# Side-chain chemistry of a minibinder against a Natronococcus DUF7344 protein

A site that mixes acidic side chains, arginines and exposed hydrocarbon poses a problem of matching: a binder must cover the nonpolar patches without stranding the charges and polar groups between them. The DUF7344 domain-containing protein from Natronococcus presented such a site, spread over helices, loops and a C-terminal tail.

Target sequence: MSDEVSRALSRALRRQVLSTLLEHEDGIDLDSLADENPVVASQWEQNQIELYHSHLPKLDDLGFIHWKPETQRIERGERFDEIRAVLDTPDVGDDDSFSSPTSLVFP

The starting design was an 80-residue minibinder with three helices and a short strand.

Starting sequence: NNEEEISVEDVIEAIRLEVRTLRIIKRIKKERRITLRQLARILRYLRRIRRVSKSEEAKFFIRVVLEFLVEVLEKAAAAQ

This is the structural model for those sequences.
């Protein structure tokens, strides 16, 4: 693992950005990131400031994402595959939630 | 918060467990439904994260996910 990948993954918010992008090949906007990631959504006002001014610019400078602040768009950067190689260990298992009737619905 | 030696493999294992946990959470939120299998799997992943990582960031992740689970279960109970 390169030193730059280690630095990118050393902060929780940066990890959560990159983890969410694993599921979004075409990218995601900042508000949708919060909708999908409860760590990002917790204390959203503070986390939004840190993402905008520190974490997203740093990930962009490292080449792991492309950050477009005018549209608040986050896309995979040219070096994103280095992140995928570390983080993407599919544990898809037999998730037959459809074949298991034991579930709780919530609004 | 001791300055214990934390191996790189343990940090990466915790991060991978976080990714797996978030994938389950995304599905729960999209379907507005939680299965007992999903609940058990999330709890098992959180226990493994706690075992391999003592970082404040991992503790924060665990706390936030537990709060999410409580919220989901409370909403489900109220809907019955």
């Amino acid at each position: 693992m390169s030193d730059e990948v280690s630095r990118a993954l050393s902060r929780a918010l940066r990890r959560q950005v990159l983890s969410t992008l694993l599921e979004h090949e075409d990218g995601i906007d900042l508000d949708s990131l919060a909708d999908e990631n409860p760590v990002v959504a917790s204390q959203w006002e503070q986390n939004q400031i840190e993402l905008y001014h520190s974490h997203l610019p740093k990930l962009d400078d490292l080449g792991f994402i492309h950050w477009k602040p005018e549209t608040q768009r986050i896309e995979r950067g040219e070096r994103f595959d280095e992140i995928r190689a570390v983080l993407d260990t599919p544990d898809v298992g037999d998730d037959d939630s459809f074949s298991s009737p034991t579930s709780l619905v919530f609004p | 918060n001791n300055e214990e030696e934390i191996s790189v493999e343990d940090v990466i294992e915790a991060i991978r467990l976080e990714v797996r946990t978030l994938r389950i959470i995304k599905r729960i939120k999209k379907e507005r439904r939680i299965t007992l299998r999903q609940l058990a799997r999330i709890l098992r992943y959180l226990r493994r994260i706690r075992r391999v990582s003592k970082s404040e960031e991992a503790k924060f992740f665990i706390r936030v996910v537990l709060e999410f689970l409580v919220e989901v279960l409370e909403k489900a109970a109220a809907a019955q």

All structures and binding effects described here were predicted by computation, and none was measured. In each round, a script made replacements in the current lead, meaning the best design up to that point.

## The strand and the charged rim

Round 1 combined I34Q and E57W. Binder Ile34 had paired backbone to backbone with target Leu104, while binder Glu57 had formed salt bridges with target Arg11 and Arg15. The pair was expected to weaken binding greatly. The variant could not be placed reliably on the target, and lost charge pairing was only one possible cause.

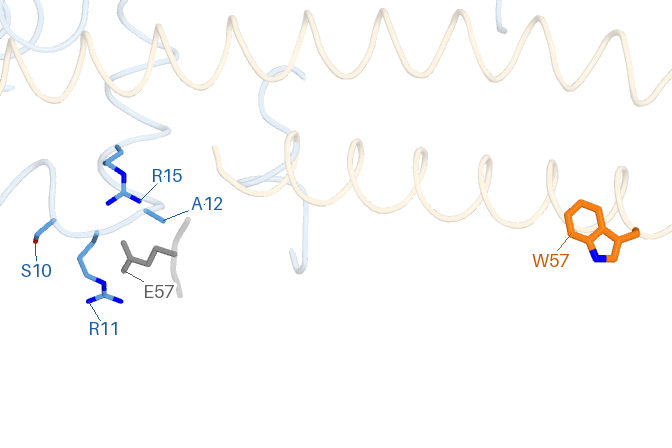
E57W overlaid on the earlier pose near target Arg11, Ala12 and Arg15, with the old side chain gray, the new one orange and target residues blue. Only one of the repeated predictions is pictured each time, with dashes for its possible hydrogen bonds; the description keeps to bonds found in a majority of the models.

Round 2 introduced R23Y and L36F. Binder Arg23 had bridged target Glu23 and Asp88, and binder Leu36 had rested on target Thr102. Predicted affinity was far lower than that of the current lead. No dependable binding geometry emerged, so lost salt bridges could not be distinguished from added bulk as the cause.

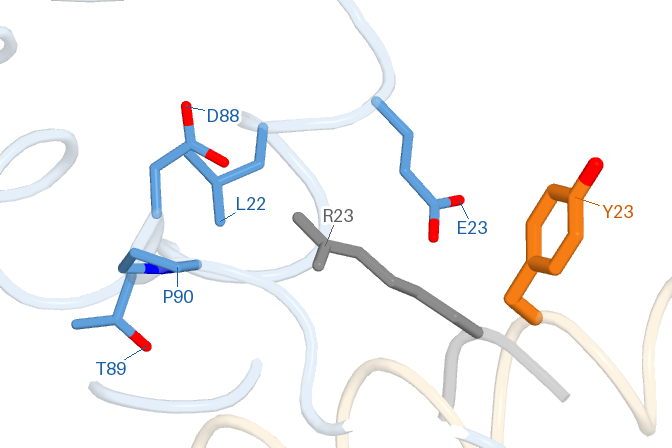
R23Y beside target Leu22, Glu23 and Asp88.

Round 3 paired K29F with I34T, at binder positions that had hydrogen-bonded to the target backbone at Asp35 and Leu104, respectively. Engineered into the current lead, they loosened modelled binding. The variant's position was uncertain, although phenylalanine's inability to donate lysine's hydrogen bond may have contributed.

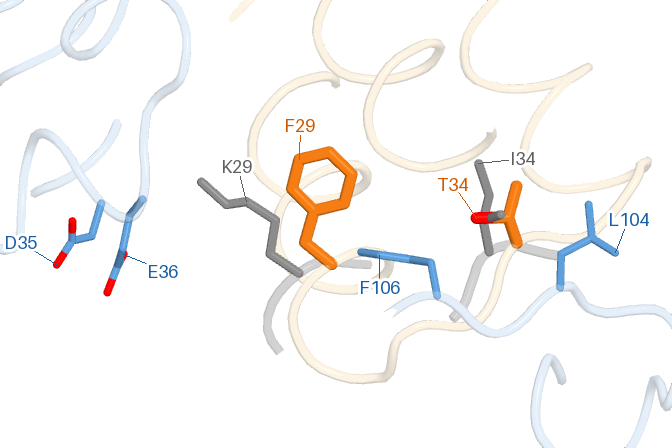
K29F and I34T overlaid on the earlier pose near target Asp35, Glu36, Leu104 and Phe106.

Round 4 tested K26R in helix 1, where the lysine had formed a salt bridge with target Glu36. The replacement was predicted to strengthen binding and was carried forward. Arginine kept the bridge and also lay against target Glu23, suggesting that its broad guanidinium group suited this acidic patch.

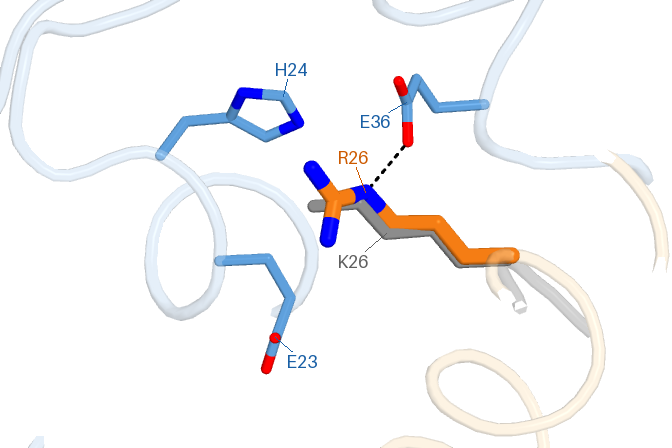
K26R among target Glu23, His24 and Glu36.

## The middle of helix 1 and the face of helix 3

Round 5 made E3D and L22N. Binder Glu3, in a loop, had no persistent partner, whereas binder Leu22 had touched target Asn37 and Pro38. The variant had higher computed affinity and became the current lead. Binder Asp3 stayed free, while Asn22 hydrogen-bonded to target Gln16 and Ser19. An amide meeting polar neighbours was the likelier explanation, though neither replacement was tested alone.

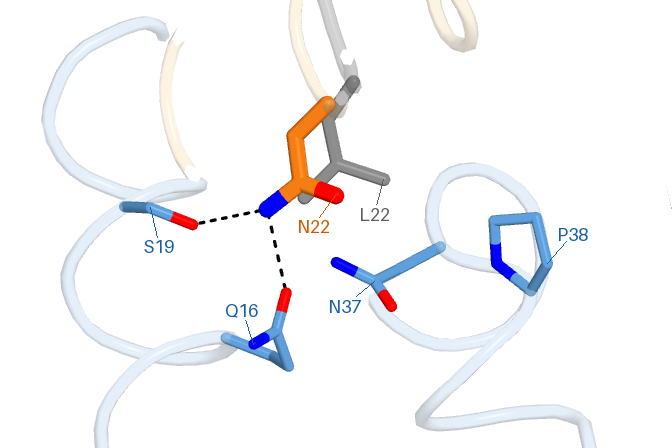
L22N with target Gln16, Ser19, Asn37 and Pro38.

Round 6 combined E18K and I34L. Binder Glu18 had made a salt bridge with target Arg15 and a hydrogen bond with target Gln16; binder Ile34 had held the strand pairing. Together the replacements sharply loosened predicted binding, and no reliable complex was obtained. Lysine may have repelled target Arg15, and leucine favors strands less than isoleucine does.

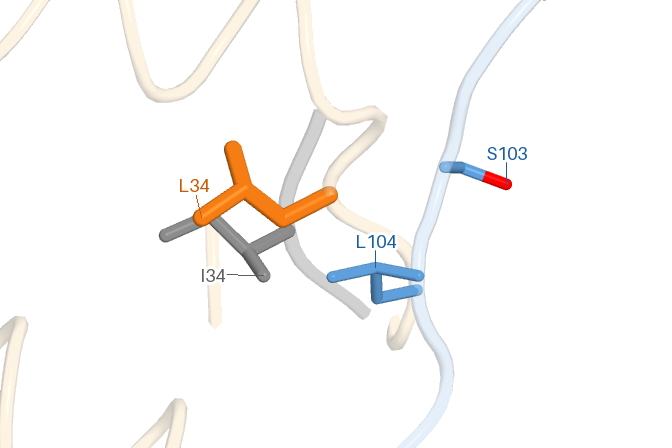
I34L overlaid on the earlier pose beside target Ser103 and Leu104.

Round 7 placed E57S and A76I at opposite ends of helix 3. The glutamate had paired with target Arg11, and the alanine had touched target Leu104. Binding was expected to weaken. Serine hydrogen-bonded to target Arg15, and isoleucine added contact with target Phe106, but these gains apparently fell short of offsetting the losses, which included the salt bridge.

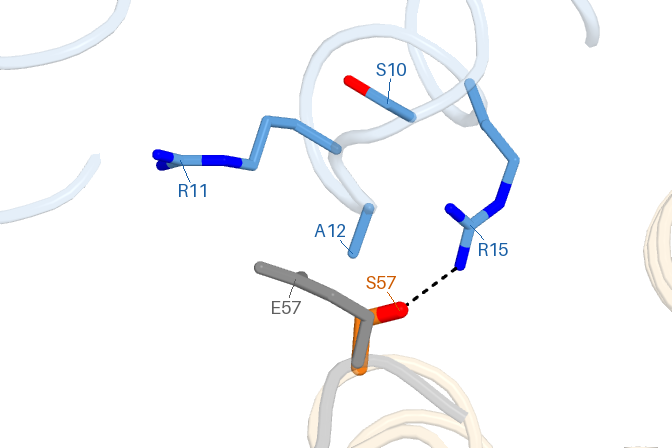
E57S near target Arg11, Ala12 and Arg15.

Round 8 tested F60W in helix 3, where phenylalanine had leaned on target Val39. Predicted affinity was higher, and this variant became the current lead. Tryptophan retained that contact and reached target Ala12, Leu13 and Asn47, so its larger ring probably covered surface that phenylalanine had left open.

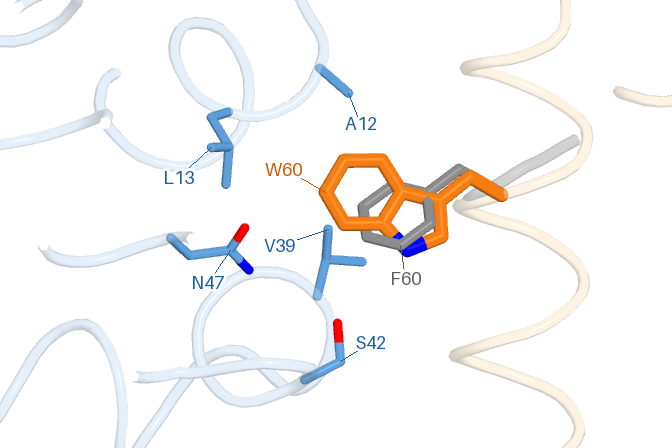
F60W among target Ala12, Leu13, Val39, Ser42 and Asn47.

Round 9 introduced A14L at a helix 1 position without a lasting target contact. Built into the current lead, it preserved modelled binding and was not kept. Leucine only grazed target Arg15, presumably burying too little surface to matter.

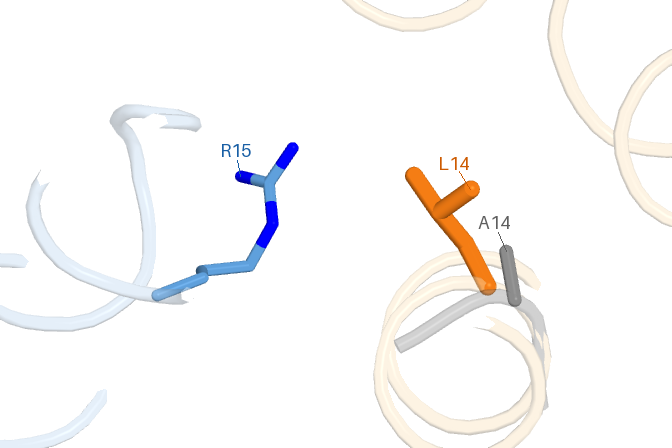
A14L beside target Arg15.

Round 10 joined I34N, at the strand pairing with target Leu104, to F68Y, whose original ring had rested on target Pro38. Much weaker binding was predicted, with no trustworthy placement of the binder. Both replacements added polarity to hydrophobic positions, which might have disturbed the fold or the interface.

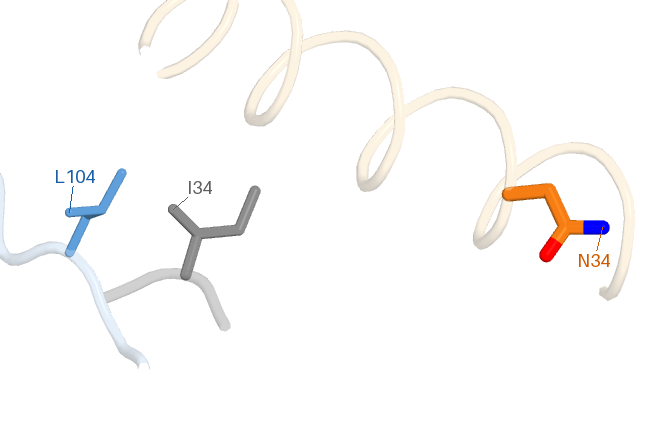
I34N overlaid on the earlier pose beside target Leu104.

Round 11 made K29R and W60F. Binder Lys29 had lain against target Glu36, and binder Trp60 had spanned target Ala12, Leu13, Val39 and Asn47. Computed affinity fell far below that of the current lead. Arginine bonded to the backbone of target Asp35, while phenylalanine reached only target Val39. Given round 8, the smaller ring probably explained at least part of the decline.

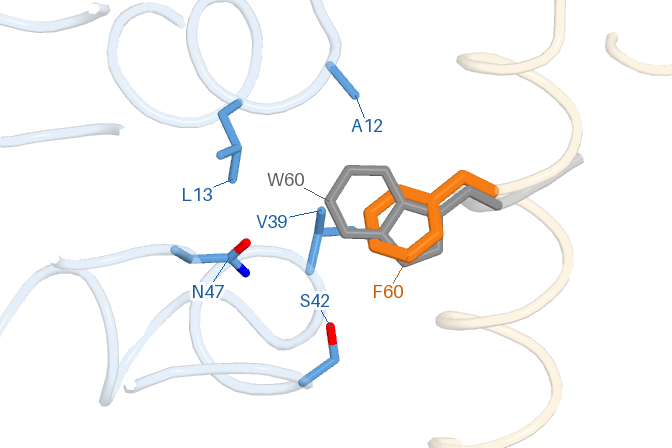
W60F with target Ala12, Leu13, Val39 and Asn47.

## The surface around target Arg15

Round 12 introduced V11L and I15F in helix 1. Binder Val11 had lacked a steady partner, and binder Ile15 had contacted target Arg15. Added to the current lead, they tightened predicted binding, and both were retained. Leucine met target Leu9 and Ser10, while phenylalanine settled among target Leu9, Arg15, Ile83, Val86 and Leu87. Fuller coverage of this largely nonpolar patch plausibly explained their joint effect.

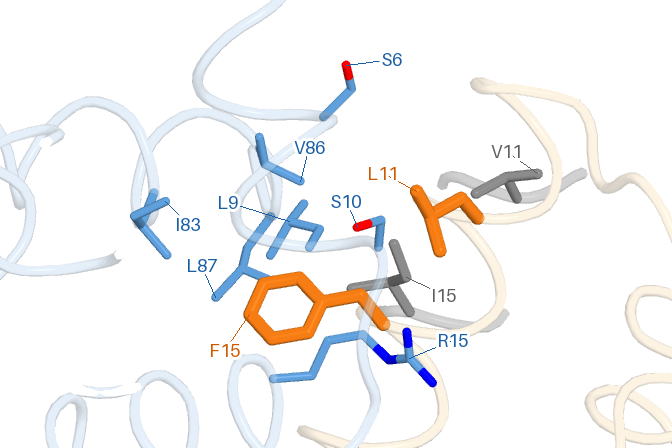
V11L and I15F against target Leu9, Ser10, Arg15, Ile83, Val86 and Leu87.

Round 13 combined R33Y and W60H. Binder Arg33 had engaged target Ser103 and Val105, and binder Trp60 had by now added a hydrogen bond to target Ser42. Binding was expected to stay about the same, and the lead was unchanged. Tyrosine kept the strand packing, while histidine kept the hydrogen bond but lost tryptophan's broad contacts. That bond may have sufficed, or tyrosine may have compensated.

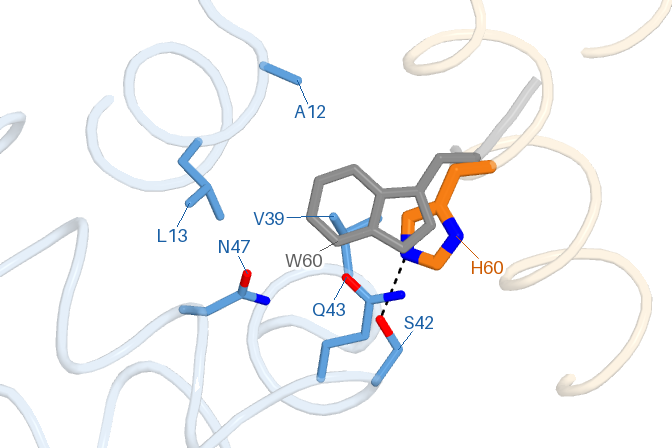
W60H near target Ala12, Leu13, Val39 and Ser42.

Round 14 made E18R and R20I. Binder Glu18 had engaged target Arg15 and Gln16, whereas binder Arg20 had merely brushed target Thr89. The variant's predicted affinity was far lower. Isoleucine found target Val92, but the new arginine sat close to target Arg15. Exchanging attraction for repulsion was a likely cause, consistent with round 6, although neither round isolated it.

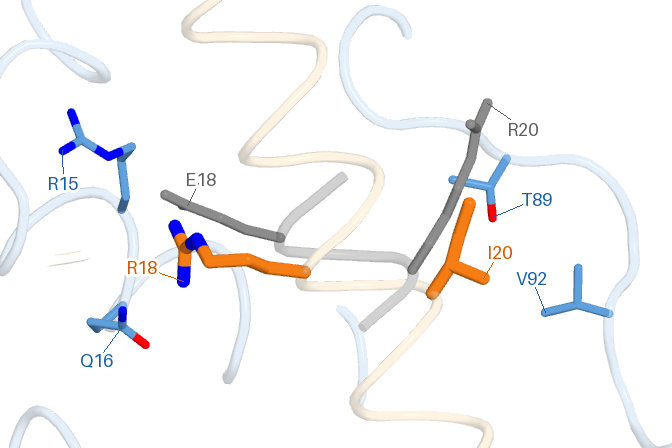
E18R and R20I with target Arg15, Gln16, Thr89 and Val92.

## The target's tail and the binder's aromatic contacts

Round 15 tested R37G in helix 2, where arginine had lain against target Phe98. Introduced into the current lead, it preserved computed binding and was not adopted. Glycine scarcely reached the ring, suggesting that this contact contributed little.

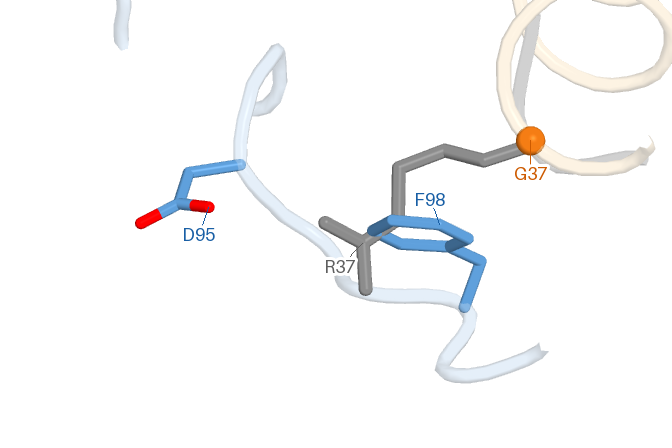
R37G near target Asp95 and Phe98.

Round 16 made F61I in helix 3, where phenylalanine had touched target Gln16 and Val39. It was predicted to leave binding essentially unchanged, so the current lead stood. Isoleucine contacted target Ala12 and Val39, implying that an aliphatic side chain could serve here too.

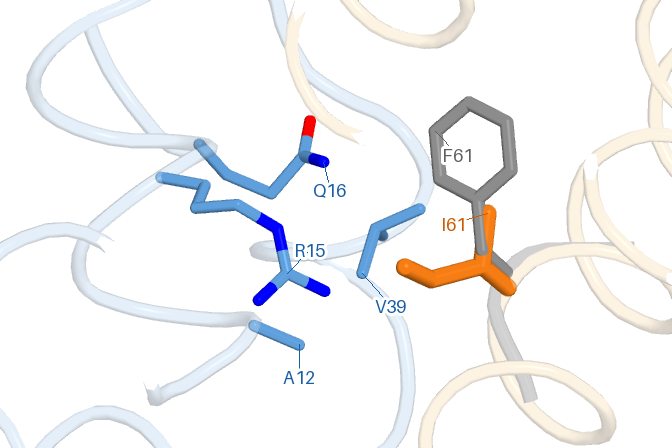
F61I among target Ala12, Gln16 and Val39.

Round 17 introduced R27K in helix 1, where arginine had skimmed target Asp94 and Asp96. Modelled affinity was similar, and the replacement was not kept. Lysine preserved the charge but made no sustained contact, so the original contacts were probably dispensable.

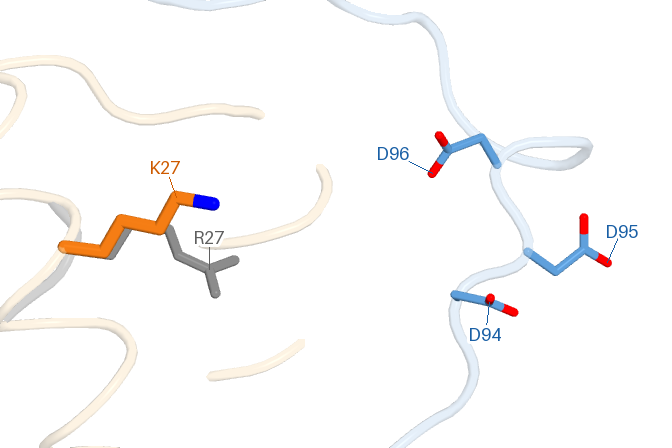
R27K near target Asp94, Asp95 and Asp96.

Round 18 combined F15V and W60F. Binder Phe15 had covered the patch around target Leu9 and Leu87, and binder Trp60 the surface around target Val39. Engineered into the current lead, the pair greatly loosened predicted binding. Valine retained only target Arg15 and Leu87, and phenylalanine only target Val39. Reduced burial at both sites was a plausible cause, with the share of each unresolved.

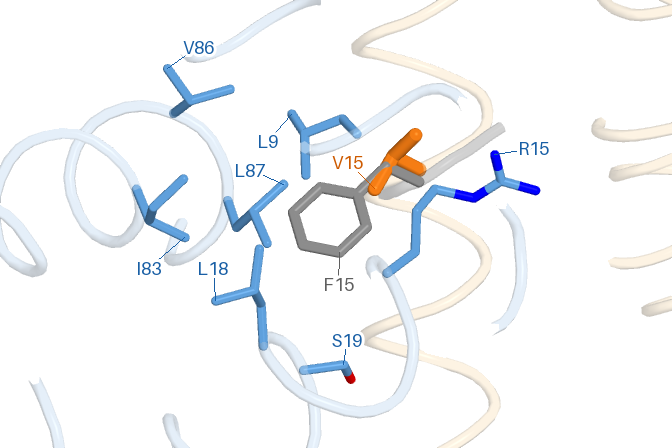
F15V with target Leu9, Arg15, Ile83, Val86 and Leu87.

## The interface as a whole

The best design came from round 12 and carried E3D, V11L, I15F, L22N, K26R and F60W. Its interface was confidently modelled, and its predicted binding was far stronger than that of the starting design.

Final sequence: NNDEEISVEDLIEAFRLEVRTNRIIRRIKKERRITLRQLARILRYLRRIRRVSKSEEAKWFIRVVLEFLVEVLEKAAAAQ

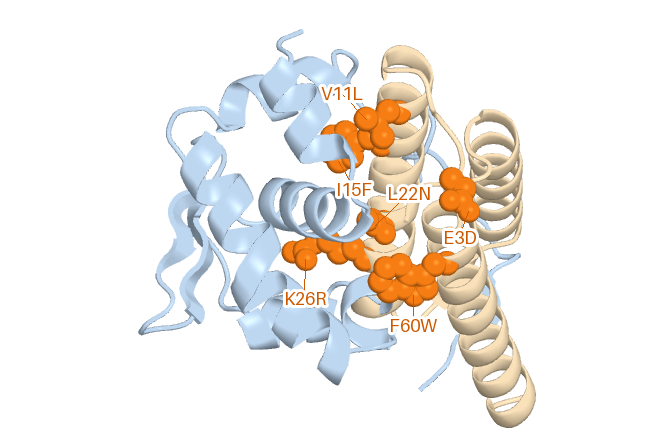
The final complex, with the target pale blue, the binder pale orange and side chains that differ from the start shown as orange spheres.

The predictions favored broad nonpolar contacts from two binder helices. Leu11 and Phe15 together covered the patch around target Leu9 and Leu87. Binder Trp60 reached from target Val39 to Ala12 and Leu13 and was preferred to phenylalanine, while histidine was tolerated there alongside R33Y.

The favored polar residues complemented their neighbours: binder Glu18 and Glu57 faced target Arg15 and Arg11, binder Asn22 met target Gln16 and Ser19, and binder Arg23 and Arg26 faced target Glu23 and Glu36. Of these, only Arg26 was tested alone. The predictions also favored keeping binder Ile34 paired with target Leu104. Every variant altered there lacked a reliable pose, although each carried another replacement and a backbone contact did not explain the side-chain preference.

Binder positions 14, 27, 37 and 61 tolerated the replacements tried, without predicted gain. The designs to avoid, by these predictions, were those that put positive charge at binder position 18, gave up the salt bridges at 23 or 57, replaced Ile34, or exchanged Phe15 and Trp60 for smaller nonpolar side chains.